Mutating a minibinder against a Mesorhizobium GntR family transcriptional regulator

Target sequence: MGSPATIRSTGAEGITRLVSEESLSMEGPKTIKAPSLERSDLEEITNIRVNLEGWAAQLAAGNASTSFIRELEQHHLVYCAHRRARDSKAKMVANAKFHFTLYAQSKTPRLLAIIDNLWVTIGPTLGLLANRGFDDNDGERFHEAAIAALKERNAAAVQAAIVNDILTARLKILQILKPE

Starting binder: MEDDEDEEDEEEREKRRRDELYEILAEAWYVAGDLDESGNDDDGEERRKLLRYLRRVLREWRENRR

Co-folded model of the target and the binder:
């Protein structure tokens, strides 16, 4: 089995092929081993994230429009529906769409490109949360706080909601990772 | 300033492309999140392969954003 291939499927074929290089001839999403970050790497990456994503969120508030807020609300509703249905994969997709819809409103394409790379790096670790069945409403509360702050044109509060979302996720990831 | 209709079309295309990107990435993140938490070593190579692939997906997406 197994040379590297483009990962493609009805949603993640390329990932499926990459995983198949190691162990199984299977199609569709399969179990793969996710990156394990050292705790210090997690802290560094999330510190960068709070600064850059918080900044993007703050800038987005300055560009907020009714149609933008409505789109964000739609992603949030989808997120909530998938959380209640315990569909962790669909919840992760909706969460990413919520965050990047927000950040795109900053109108800062170079900043978005950096944030995309951060999410590529941290994303598999975020998958640990999804697979461990953390079924709380923290993400829902932070989404709601961000939306409420956008409606009030409160850029600092939008930033705070995103920063708190990231830091809360870090705390949960630290509960999953082995103690140092 | 740009024609509002032309700018709106570009924003719609970028939104659609970014949605597709993060559908792919989130699927990969979810699949990747099933770690062996027992502390077994030697999974670093698979992690590096996954990250290289995901960075390639992101790079190709950026190059096709025209």

The site was a mostly helical face of the target, with hydrophobic residues such as Met92, Phe100, Trp119 and Pro124 amid charged ones such as Lys89, Lys97, Asp116 and Arg132. The 66-residue binder met it with two helices and served as the first baseline. All structures and binding outcomes here were computed, not measured.

Candidate 1, L35Q/K49E, improved predicted binding. Gln35 in helix 1 grazed target Ile32, where leucine had made no steady contact. Position 49 in helix 2 moved from the target's Leu18 and Glu22 toward Pro29 and Lys30, plausibly a better charge match. The binder shifted, losing a salt bridge to target Lys89, and neither mutation could be credited alone. This became the baseline.

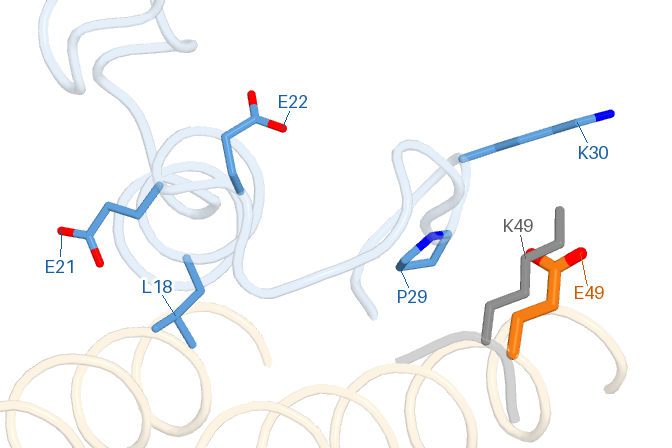
K49E with target Glu22, Pro29 and Lys30; old side chains are gray, new ones orange and target residues blue. These views use one predicted model apiece and draw its polar contacts as dashes; only those that persist from model to model count as bonds in the text.

With Y53D, predicted binding was greatly reduced, and no reliable pose emerged. The helix 2 tyrosine had rested against target Ile15, Gly28 and Pro29, a nonpolar patch that probably suited a ring better than a short, charged aspartate.

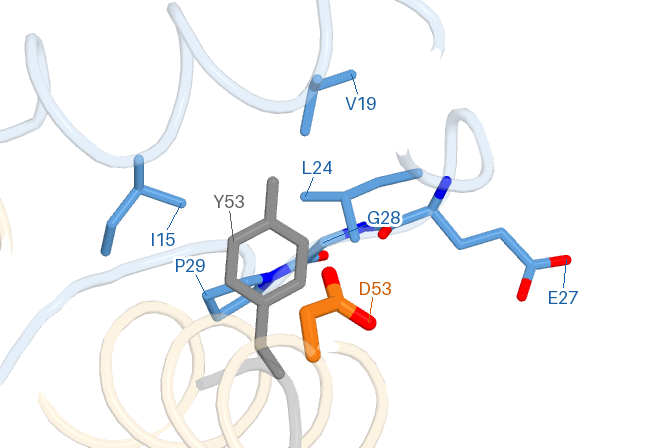
Y53D, overlaid on the earlier pose, with target Ile15, Gly28 and Pro29.

Y22H/E37K/V57E also reduced predicted binding sharply, leaving placement uncertain. Binder Tyr22 had packed against target Ala96, Phe100 and Trp119 and hydrogen-bonded to Asp116, a span histidine might not cover. Lysine at 37 replaced a salt-bridge partner of target Arg132 with a like charge. Val57 had lacked steady target contact.

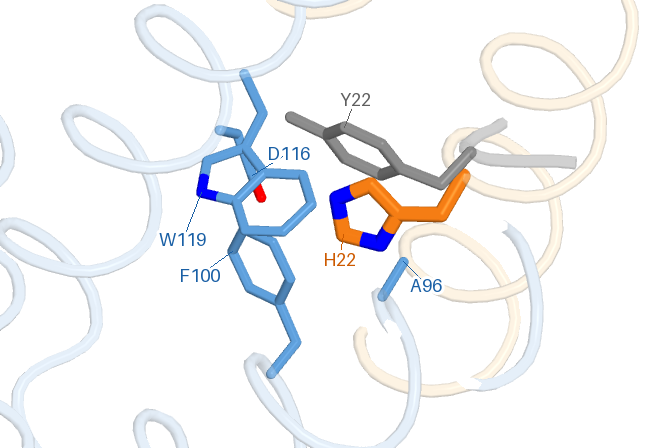
Y22H with target Ala96, Phe100, Asp116 and Trp119.

Predicted binding fell steeply for Y22E/E46L/L58F, again without a dependable pose. Glutamate at 22 would exchange aromatic packing for a negative charge near target Asp116. In helix 2, Glu46 had contacted target Thr31, and Leu58 had fitted against Asp116, Asn117 and Val120, where phenylalanine might be too bulky.

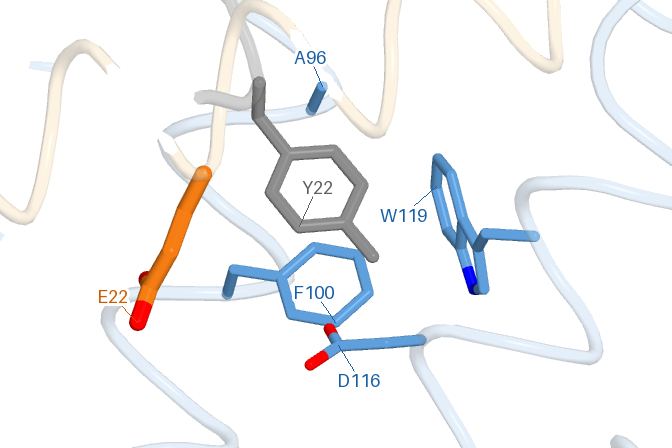
Y22E, overlaid on the earlier pose, with target Phe100, Asp116 and Trp119.

G33E/Q35L/E60P brought a large reduction in predicted binding and no settled pose. Binder Gly33 had lain close to target Pro124, Gly127 and Leu128, perhaps leaving no room for glutamate. Position 35 reverted to leucine, and proline could have disrupted helix 2, although Glu60 had held no steady target contact.

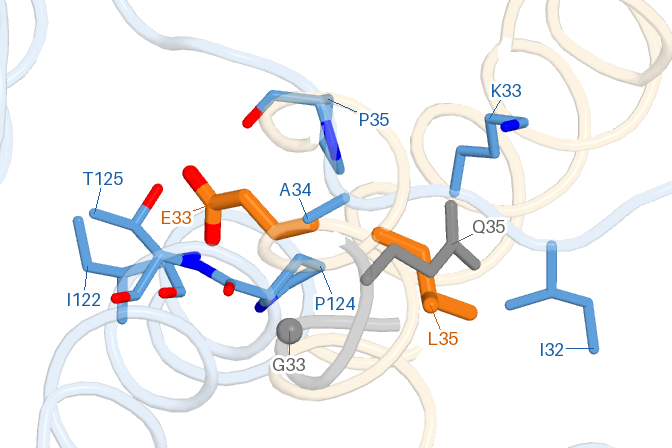
G33E/Q35L, overlaid on the earlier pose, with target Ile32, Ala34 and Pro124.

Q35W alone reduced predicted binding, and the binder could not be placed reliably. Glutamine had only brushed target Ile32, so lost contact explained little; the large indole may have been hard to accommodate.

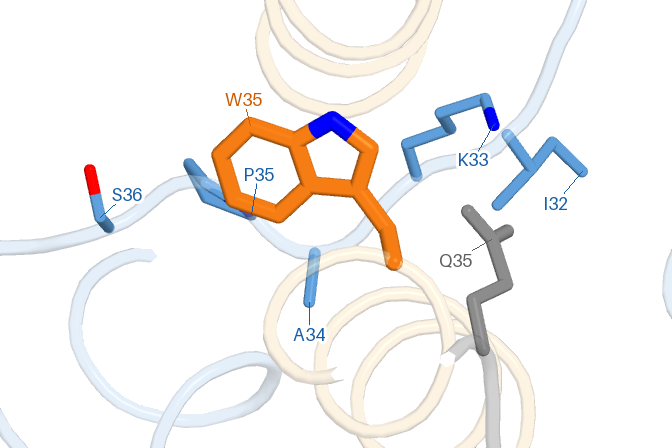
Q35W, overlaid on the earlier pose, with target Ile32, Lys33 and Ala34.

For L25V/E49K, predicted binding was much reduced and the pose unresolved. Binder Leu25 had just reached target Val120, and valine is shorter and less favorable in helices. Restoring lysine at 49 may also have repelled target Lys30.

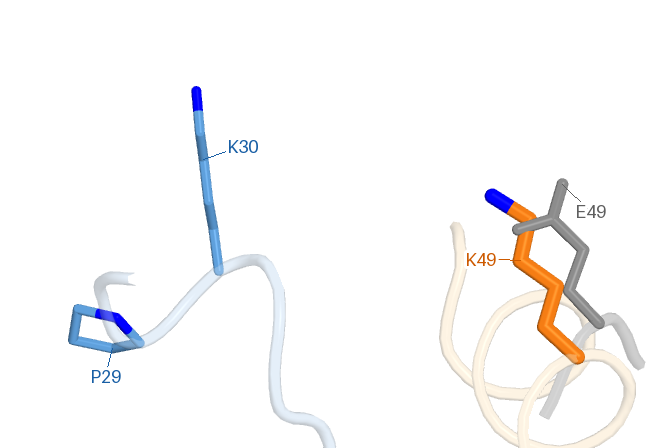
E49K with target Pro29 and Lys30.

L50D/L51V reduced predicted binding and gave no trustworthy pose. These helix 2 leucines had made light contacts, Leu50 with target Pro29, Ile32, Lys33 and Pro124, and Leu51 with Val120 and Thr121. A charge in these largely nonpolar surroundings, or a shorter neighbor, could have loosened the fit.

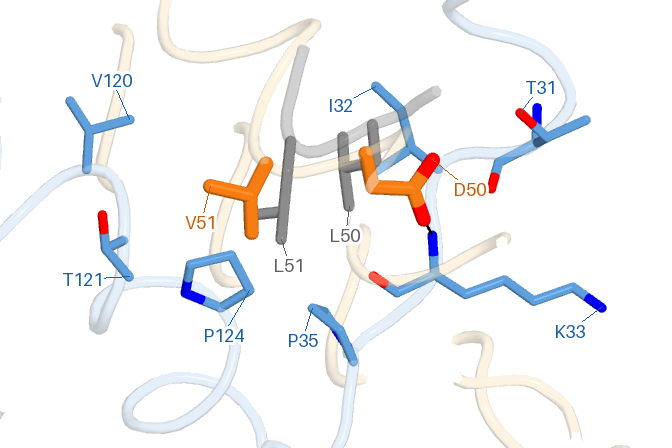
L50D/L51V with target Ile32, Val120, Thr121 and Pro124.

D36L/E37L/R47Y greatly improved predicted binding. In helix 1, Leu36 reached target Pro124, where aspartate had made no steady contact, and Leu37 traded the Arg132 salt bridge for packing against Leu128, Asn131 and Arg132. In helix 2, Arg47 had touched target Pro35, whereas Tyr47 lay against the target's Leu37 and Pro124. The pose shifted, and binder Glu27 regained its Lys89 salt bridge. Together, the three seemed to cover hydrophobic surface better than the charged residues had. This became the baseline.

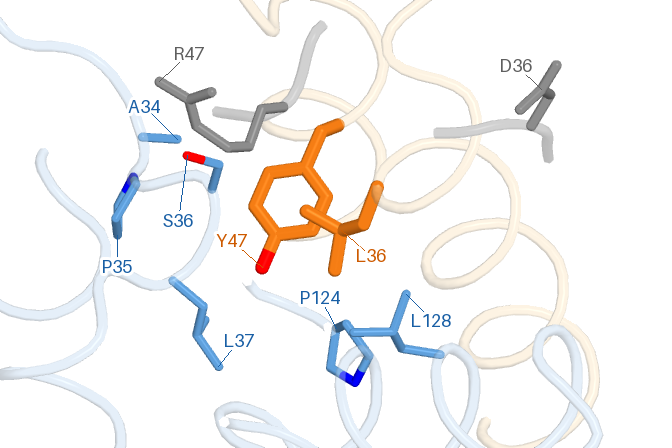
D36L/R47Y, with the old binder overlaid on the new pose, and target Pro35, Leu37 and Pro124.

A26M cut predicted binding heavily, with no reliable pose. The helix 1 alanine had sat lightly against target Lys89, Met92 and Val93, probably in a gap too narrow for methionine.

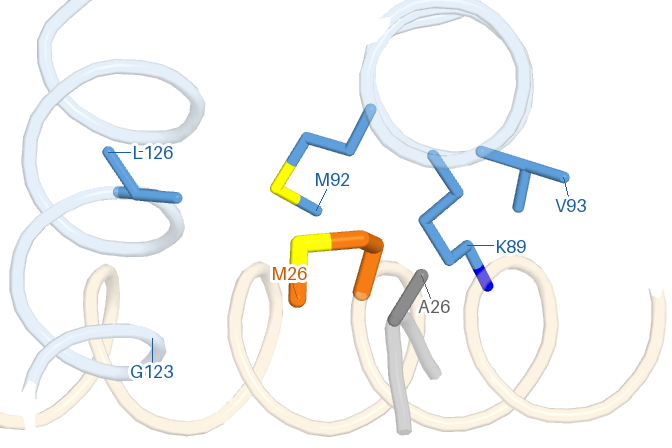
A26M, overlaid on the earlier pose, with target Lys89, Met92 and Val93.

Under L37A/R52Y, predicted binding was strongly reduced. The binder shifted, and Ala37 only skimmed target Leu128, Asn131 and Arg132, which leucine had covered. Neither residue at 52 held a steady target contact, making the lost leucine packing the likelier cause.

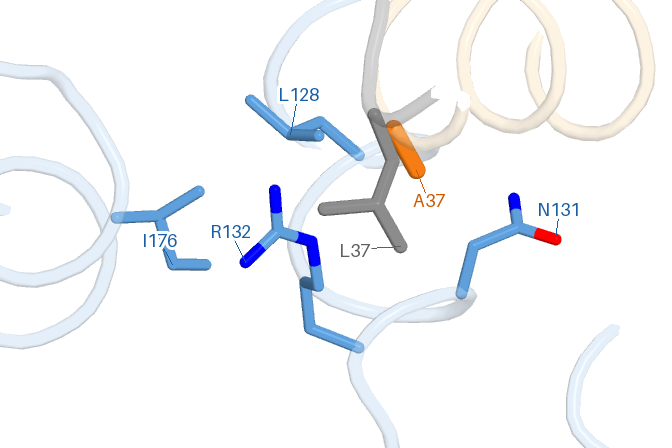
L37A with target Leu128, Asn131 and Arg132.

Y22S/L25D/R55S reduced predicted binding severely and left the pose undetermined. Serine removed the binder's ring from target Phe100 and Trp119, aspartate put a charge where leucine had packed against Val120, and R55S removed an arginine hydrogen-bonded to target Thr121. Any of these could have contributed.

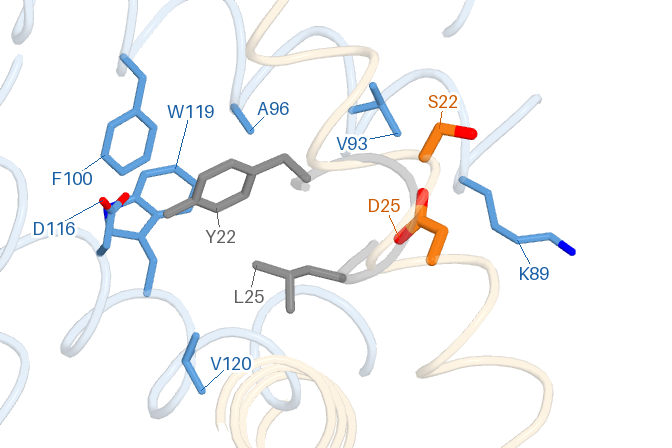
Y22S/L25D, overlaid on the earlier pose, with target Phe100, Trp119 and Val120.

Predicted binding was reduced by Y22L/E27R/R62Q. In a shifted pose, Leu22 packed against target Lys97 and Phe100 but lost tyrosine's Trp119 contact and Asp116 hydrogen bond. Arg27 brought a like charge to target Lys89 in place of a salt bridge. Gln62 in helix 2 lost arginine's hydrogen bonds to target Asn117 and the Ala113 backbone.

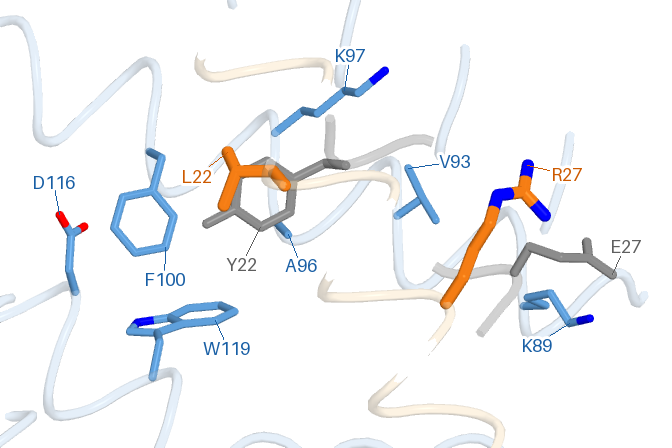
Y22L/E27R with target Lys89, Lys97, Phe100 and Asp116.

L50I improved predicted binding. Leucine had by then no steady target contact, and isoleucine only grazed target Pro124, so the benefit was probably indirect. Binder Ala26 regained packing with target Met92 and Val93, and Tyr47 formed a hydrogen bond to the Thr121 backbone, although Leu36 lost its packing with Pro124. This became the baseline.

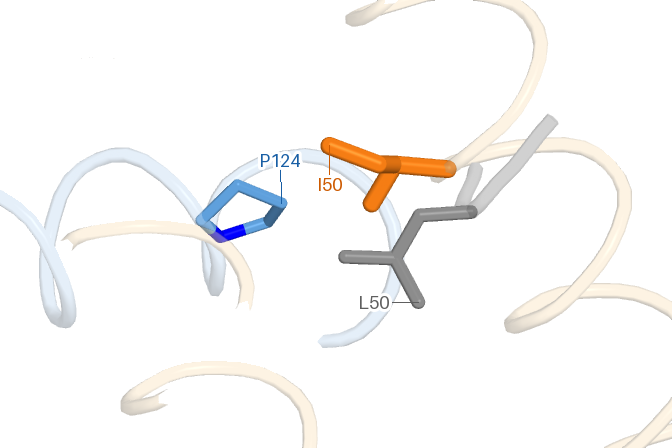
L50I, with the old binder overlaid on the new pose, and target Pro124.

E27W/R56T/E60W produced a large drop in predicted binding. Trp27 still lay against target Lys89 but could not complement its charge. Position 56 remained without steady contact, and Trp60 just brushed target Leu18. The binder shifted and Lys15 lost packing with target Glu71, but these changes did not clearly explain so large a loss.

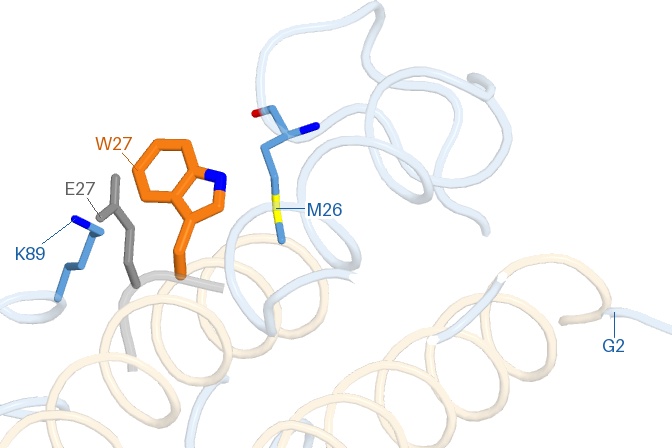
E27W with target Met26 and Lys89.

D34L/L51M left predicted binding essentially unchanged. Leu34 in helix 1 packed against target Asn131, which aspartate had only grazed, and Met51 extended leucine's Thr121 contact to Val120 and Pro124. The pose shifted, with binder Tyr30 gaining a hydrogen bond to Asn131 and Tyr47 losing its bond to Thr121. Gains and losses may have canceled, and the baseline was kept.

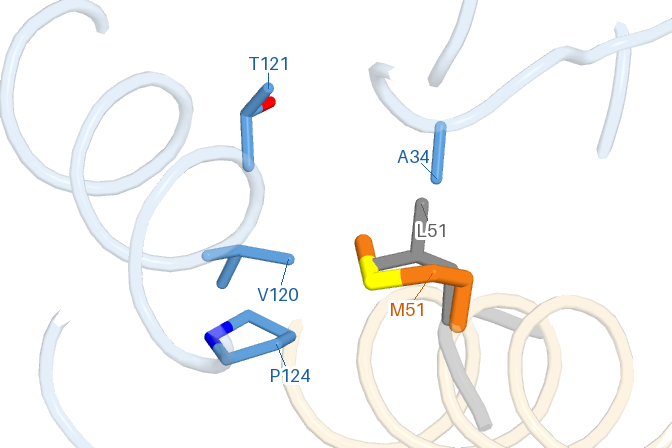
L51M, with the old binder overlaid on the new pose, and target Val120, Thr121 and Pro124.

With D34L/R62Q, predicted binding was reduced. Leu34 again packed against target Asn131, while the shorter Gln62 reached Ala113 and Asn117 only lightly, without arginine's hydrogen bonds. The shifted binder also lost its Tyr47 bond to Thr121 and Ala26 packing with Met92. Both candidates containing R62Q had fared worse, suggesting that arginine's reach mattered, though it was never tested alone.

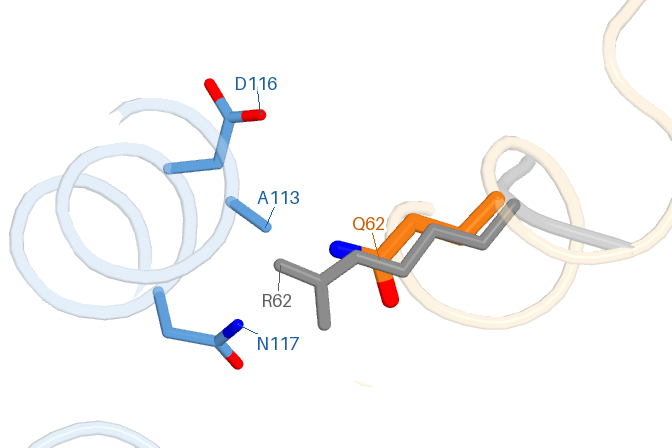
R62Q with target Ala113, Asp116 and Asn117.

The best design was the L50I candidate, carrying L35Q/D36L/E37L/R47Y/K49E/L50I. Its interface was modelled with confidence, and its predicted binding was greatly improved over the start.

Final binder: MEDDEDEEDEEEREKRRRDELYEILAEAWYVAGDQLLSGNDDDGEEYREILRYLRRVLREWRENRR

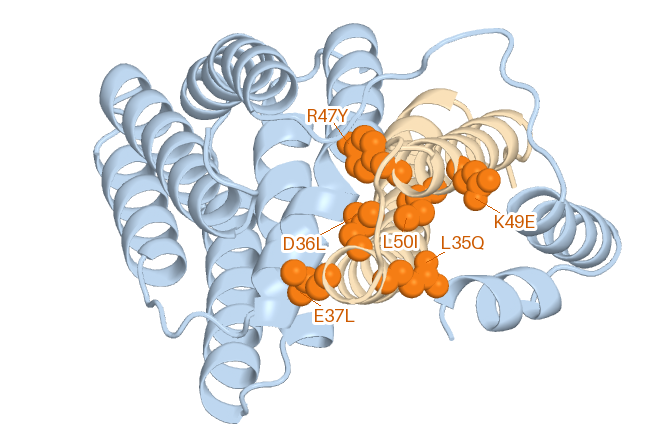
The final complex, with target pale blue, binder pale orange and side chains differing from the start as orange spheres.

For this target, the predictions favored a hydrophobic center with polar edges. On binder helix 1, Tyr22 combined aromatic packing against target Phe100 and Trp119 with a hydrogen bond to Asp116; every candidate replacing it fared worse, though always alongside other mutations. Trp29 and Tyr30, never varied, covered target Met92 and reached Pro124 and Asn131, respectively. Leucines at 25 and 37 met target Val120 and Leu128. On helix 2, the favored set was Tyr47 against the target's Leu37 and Pro124, isoleucine at 50, leucine at 51 and 58, and tyrosine at 53.

Around that center, the models paired binder Glu11, Lys15, Arg18 and Glu23 with target Lys107, Glu71, Asp116 and Lys97, and favored keeping glutamate at 27 and 49 and a long hydrogen-bond donor at 62. They argued against bulk at 26, at 35 and probably at 33, aspartate in place of nonpolar packing, and like charges facing across the interface.